# Reading a nanobody's interface with ribulose-phosphate 3-epimerase

Ribulose-phosphate 3-epimerase interconverts two sugar phosphates in the pentose phosphate pathway. The target here was a bacterial version, possibly a single domain of it, and the site was a patch of surface loops and the helix and strand ends beside them.

The target sequence: MCADLSQLGKEIRRLEKGGCDLFHFDIMDGHFVPNLTFGPPVVASLRDKTNLPFDIHLMIENPENYLSQFIKAGGDIISLPVESCLHLNRAVSLIKDAGVKASVALSPATPLSSIEYILEDLDMVLLMTVNPGFVGQSFIPQVLPKIKRLREMLREKNLSLDIEVDGNINKRTAPAVISAGANILVGGTSSIFKSKRTGVEELRSQWELIPNTYHLTPKMSQEPRAKRLYRA

The starting nanobody (VHH): QVQLQESGGGLVQPGGSLRLSCAASGFTISTYHNRWYRQAPGEEREFVAFIHPKTDNTNYADSVKGRFTISRDNGKNTLYLQMNSLKPEDTAVYFCVASKVLGPDSWGQGTQVTVSS

Modelled complex:
């Protein structure tokens, strides 16, 4: 998330030039989490500023009520918080019927059993490595065995979903989550805004030093050379 | 089988216009992120234009803004690039690309555009 919201257009271009593969939006409502960010109009205003896919992370109550708005705003992946989505199967179906990638997000304490019967309908799972919506948090290492267990469950079911992680992902924590089986890493606000010079470019440099499991798009892609633009 | 076939390239004078077409088969072009890329001799491939599948919002490289227009005809399953006010530096092989959000890109074979007097 961009710390200077008045400069979102510039920040998206900076992140794109730094080699970001997806642009991750943290949508917070002040009820599911004790922070407010922004909604569909801000997302829509940014759609023509980049050619990157938009990864919408809903941290809101009743997320089902806002799906059409975020889809219309240009969301390409929508992650539903399992803990606030009362009708998860229906919400996932609505996202997929609109031609958008469907994902669910789990808070650190939420067990994988909560998504056991929806996994076959998902394109991605987001495992939070900090509590959603709070600032200044440390990486929660107890999520590492959850990441590993999810990758095992996917193998057992012959599923090839992507596993996204978000929460204090940096050069210290990235090797562990990649080793556990994550393949989409959100370079959180702290990584992006540590320094205007060292934002996404620094994080990208760290990821390129990590083994091949770091290649998010090439692992999902049968045409990896066409996707190098996402990485550099 | 997913295929993209570009056409409409050729030789044109500076200041002229060309319209590139990209016919898609084996998939519905409107469900993908559609892009044009180009590659000049000895250069890396560079982004030219993008159109979003749901919103039809577009994005262009700075070097082509105001001169190039990306569009698509869903009925013909075809992507277009209208190129106006062409310059010698626009000389390149132009590629049509259909991108999945979480998955591989599909690339066309390319069509040559040459801008010279």

Every structure and outcome below was computed, and none was measured. Residues are numbered sequentially along each chain, not by an antibody scheme.

In the starting model, the binder's CDR2 lay across the target's R47, D48 and G74, while framework residues met the target's N51. CDR3 rested on the target's I77 and K101, and all three CDRs reached the target's D76. Each candidate carried one edit and was compared with the baseline, meaning the best design up to that point.

## The framework and the base of CDR3

The first candidate carried F50S, at a binder framework position where phenylalanine lay against the target's N51. Upon this edit, the complex was predicted to form far less readily. No reliable binding pose emerged, so there were no new contacts to inspect. Serine is much smaller than phenylalanine, and it probably left N51 without a broad surface to rest on. F50 stayed.

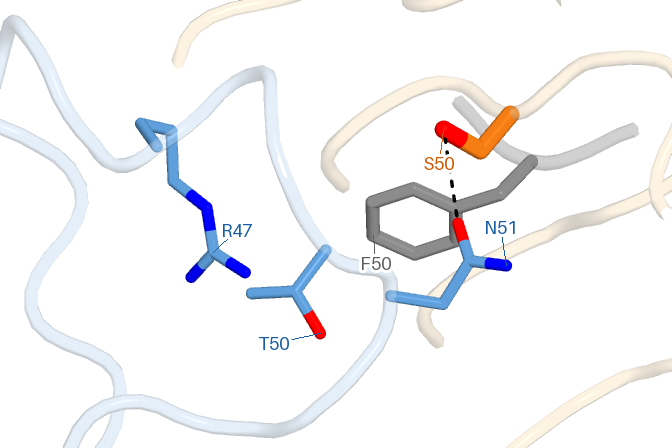
F50S beside the target's R47, T50 and N51, with the old side chain in gray, the new one in orange and target residues in blue. Each close-up shows one of several predicted models, with close polar atoms joined by dashes; the description keeps to bonds found in a majority of the models.

K100Q replaced a lysine in the binder's CDR3 that had no consistent contact with the target. Given this edit, the candidate was expected to fall far short of the baseline in binding. It could not be placed on the target with confidence, and the contacts do not explain why. The lysine may have mattered through its charge or its influence on loop shape, and it was retained.

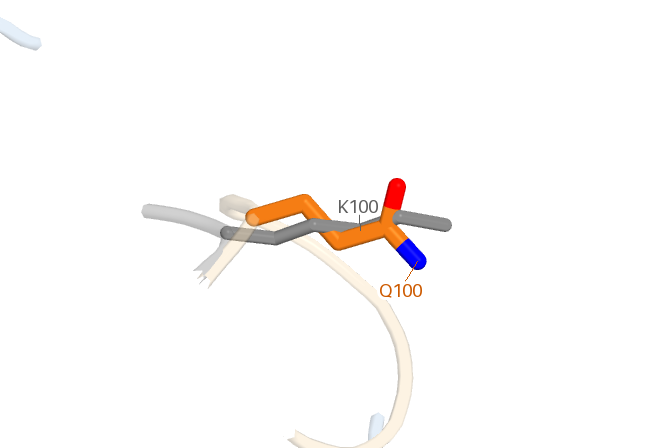
K100Q laid onto the baseline's pose, with no target residue near enough to be drawn.

## CDR2 and the target loops beneath it

H52F changed a binder histidine that sat against the target's R47 and G74 and hydrogen-bonded to D76 and the G74 backbone. Predicted affinity showed a steep decline from the baseline, and the model gave no dependable pose. Phenylalanine preserves a flat ring but has no ring nitrogens for hydrogen bonding, which suggests that packing alone was not enough here. The edit was dropped.

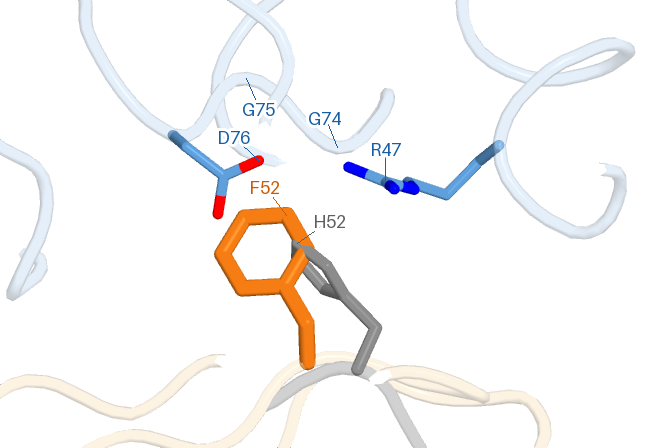
H52F with the target's R47, G74, G75 and D76.

K54R exchanged one positive side chain for another. The binder's lysine had touched the target's G99 and hydrogen-bonded to the backbone of A98. With arginine in its place, the modelled complex formed more readily.

R54 made a salt bridge with the target's D76, hydrogen-bonded to the backbones of I71 and G75, and leaned on the target's I71 and V100. Nearby, the binder's T55 lost its packing against the target's R47. Arginine's broad guanidinium group can donate hydrogen bonds in several directions, which probably let it serve an acidic side chain and backbone carbonyls together. K54R became part of the baseline.

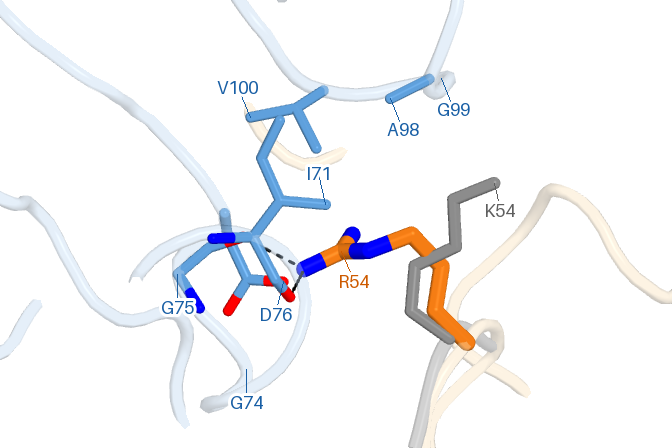
K54R among the target's I71, G75, D76, A98, G99 and V100.

N57H put a ring where the binder's asparagine had rested against the target's R47 and D48. This candidate was expected to fall short of the baseline in binding.

The pose shifted, and H57 kept only the contact with D48. The binder's F47 came away from the target's N51, the binder's N59 lost its hydrogen bond to the D48 backbone, and R54 traded its backbone bond at the target's I71 for one at G99. The larger, stiffer side chain may have nudged the whole binder out of position. The baseline was unchanged.

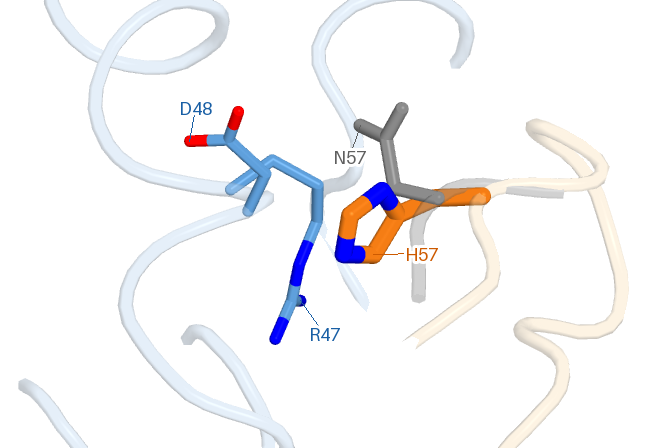
N57H next to the target's R47 and D48.

H52R returned to the binder histidine that, in this baseline, contacted the target's R47 and G74 and hydrogen-bonded to D76. The affinity prediction was a large decline, with no convincing pose. A positive charge might seem a natural partner for D76, but arginine is much longer than histidine. Together with H52F, this suggested that the position needed both compact size and hydrogen bonding, and H52 remained.

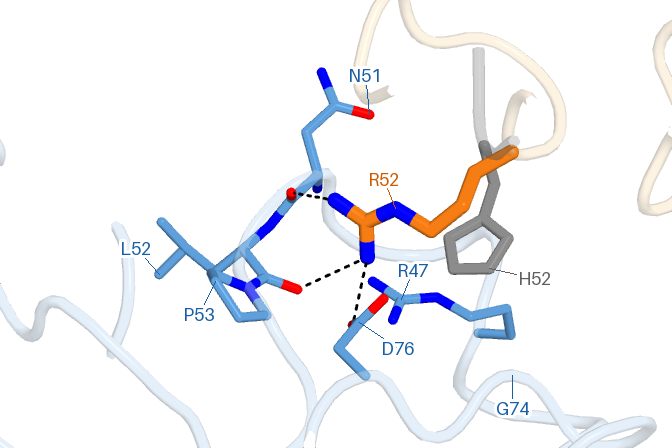
H52R with the target's R47, N51, P53, G74 and D76.

## CDR3 against the target's strands

V101H altered a binder valine nestled among the target's P53, D76, I77 and K101. Upon the change to histidine, the complex was predicted to form much less readily, and its arrangement was left uncertain. Valine is short, branched and nonpolar, a plausible match for proline, isoleucine and the hydrocarbon stem of a lysine. A larger, polar ring probably fitted that space poorly. The valine was kept.

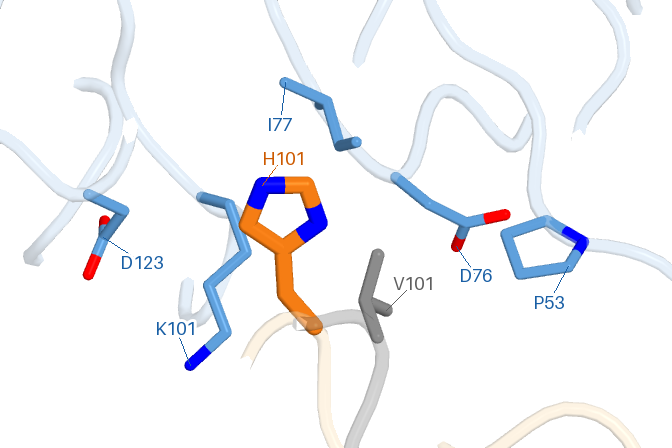
V101H laid onto the baseline's pose, with the target's P53, D76, I77, K101 and D123.

## CDR2 along the target's R47 to T50

N59D added a negative charge with little change in shape. The binder's asparagine had touched the target's T50 and hydrogen-bonded to the backbone of D48. Given aspartate, the candidate was expected to bind far more weakly than the baseline.

D59 formed a salt bridge with the target's R13, but both earlier contacts were gone. Asparagine can donate a hydrogen bond to a backbone carbonyl, whereas charged aspartate cannot, and the acidic D48 may also have repelled it. The new salt bridge apparently did not make up the difference, so N59 stayed.

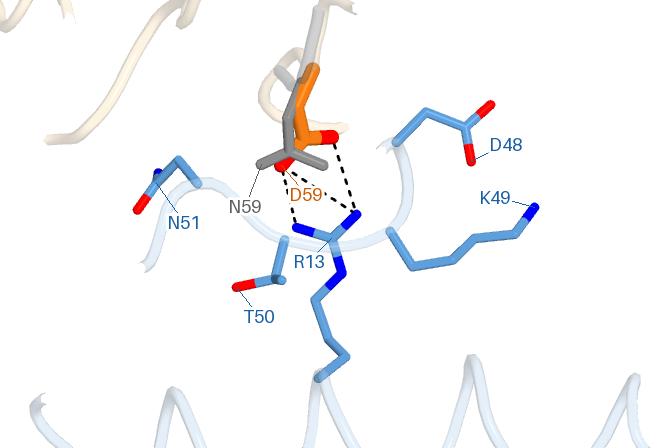
N59D with the target's R13, D48, K49, T50 and N51.

T55Y enlarged a binder threonine that only grazed the target's R47, K72, A73 and G74. Computed affinity dropped sharply from the baseline, and no trustworthy pose was found. Light contact does not necessarily mean spare room, and tyrosine may have been too bulky for this turn of CDR2. The edit was not carried forward.

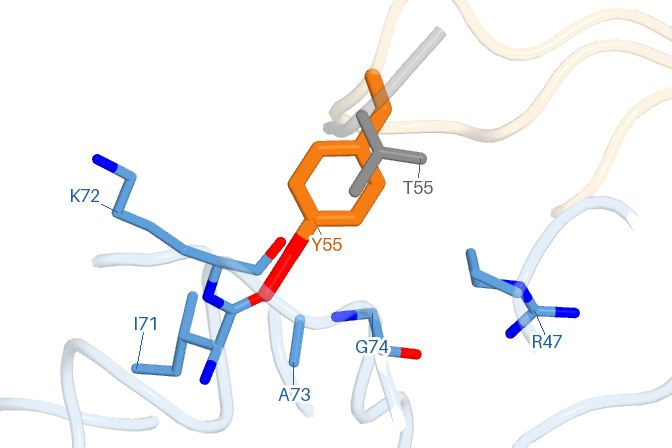
T55Y near the target's R47, I71, K72, A73 and G74.

T55S removed a methyl group from the same lightly touching threonine while keeping its hydroxyl. With this edit, the modelled complex formed far less readily.

S55 brushed only the target's R47. The binder's F47 and N59 lost their packing against the target's N51 and T50, respectively, and R54's backbone bond moved from the target's I71 to G99. Since both a larger and a smaller residue fared badly, threonine's compact, branched shape may have helped hold the loop in place. It remained in the baseline.

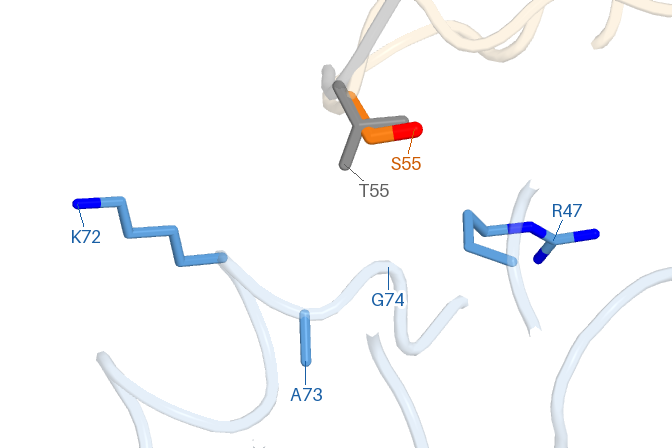
T55S near the target's R47, K72, A73 and G74.

N57S shortened the binder asparagine lying against the target's R47 and D48. Given serine, the candidate was expected to surpass the baseline in binding.

S57 touched the same target residues, so the contacts alone do not account for the gain. Set beside N57H, the result suggests a tight spot where a smaller side chain let CDR2 settle more comfortably. N57S joined K54R in the baseline.

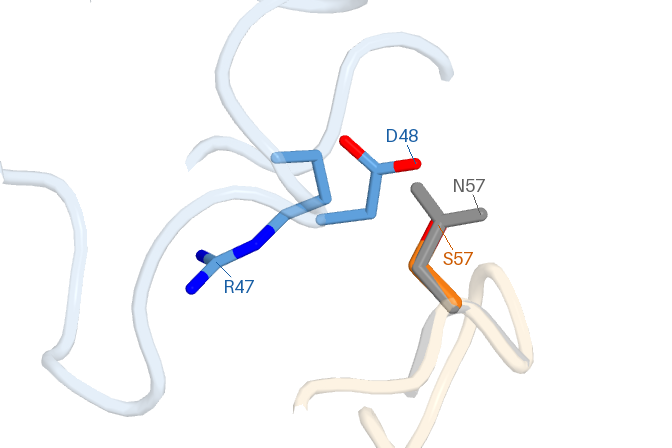
N57S next to the target's R47 and D48.

## CDR1

H33E replaced a binder histidine that both pressed against the target's D76 and hydrogen-bonded to it. Predicted affinity fell far below that of the baseline. The pose shifted, and E33 placed its negative charge close to that of D76. Turning a hydrogen-bond partner into a source of repulsion was the likely cause. H33 was retained.

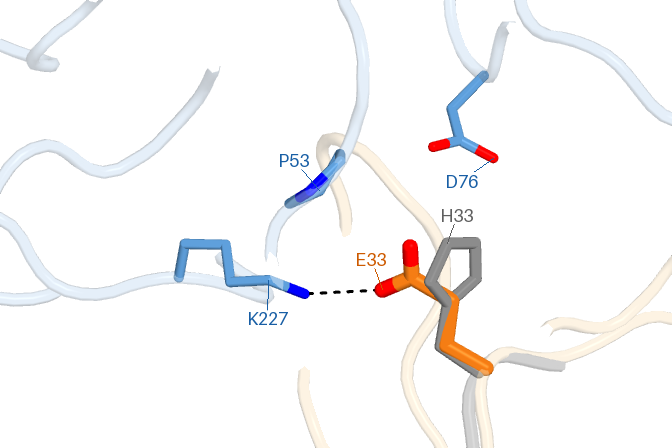
H33E with the target's P53, D76 and K227.

I29L swapped the binder's isoleucine for its isomer at a position with no lasting target contact. Upon this edit, the complex was predicted to form about as readily as before. Leucine made no steady contact either, and a similar hydrophobic residue away from the interface presumably changed little. The baseline kept I29.

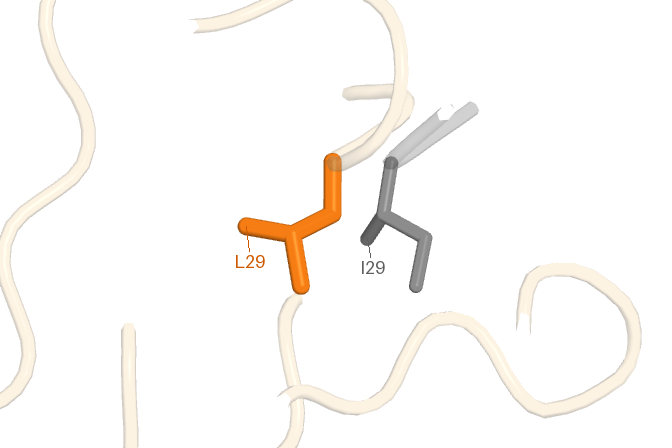
I29L, with no target residue close enough to be shown.

## The tip of CDR3

L102G removed a binder side chain that lay against the target's I77, K101, D123 and M124. Given glycine, the candidate was expected to trail the baseline in binding by a wide margin. It had no well-defined pose. Losing leucine probably emptied a hydrophobic contact, and glycine's flexibility may also have loosened the loop. L102 stayed.

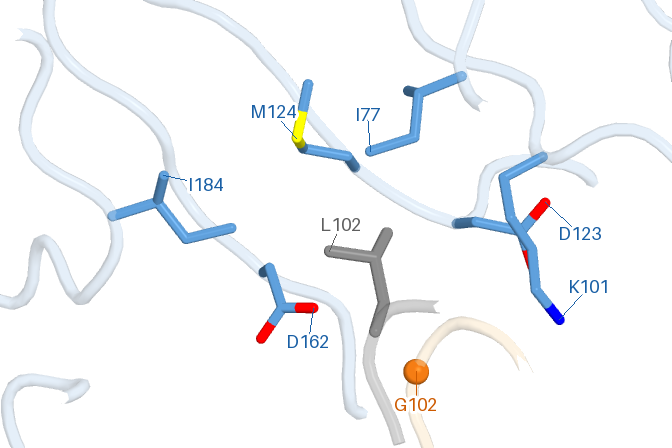
L102G laid onto the baseline's pose, with the target's I77, K101, D123, M124, D162 and I184.

## The whole interface

The best design overall was K54R/N57S. It was predicted to bind far better than the starting nanobody, although confidence in its modelled interface was only moderate.

Its sequence: QVQLQESGGGLVQPGGSLRLSCAASGFTISTYHNRWYRQAPGEEREFVAFIHPRTDSTNYADSVKGRFTISRDNGKNTLYLQMNSLKPEDTAVYFCVASKVLGPDSWGQGTQVTVSS

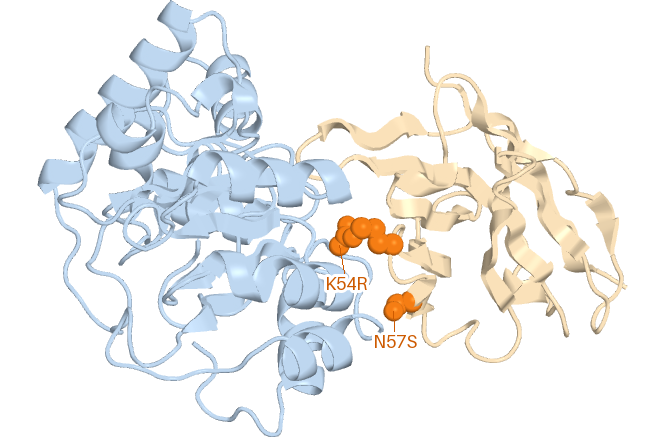
The whole final complex, with the target in pale blue, the binder in pale orange and the K54R and N57S side chains as orange spheres.

The predictions favored a binder that surrounded the target's D76 with hydrogen-bond partners: histidines at binder positions 33 and 52, and an arginine at 54 that also reached the neighboring target backbone. Along the target's R47 to T50, they favored a small serine at binder position 57 and a neutral asparagine at 59, with threonine kept at 55.

Nonpolar contacts flanked this polar center. The binder's F47 and F50 supported the target's N51, which also hydrogen-bonded to the binder's R35, while the binder's V101 and L102 covered the surface around the target's I77 and K101. Lysine was preferred to glutamine at binder position 100 despite having no steady contact.

On the binder, the predictions argued against acidic residues at 33 or 59, against bulkier ones at 52, 55, 57 or 101, and against trimming the side chains at 50, 55 or 102.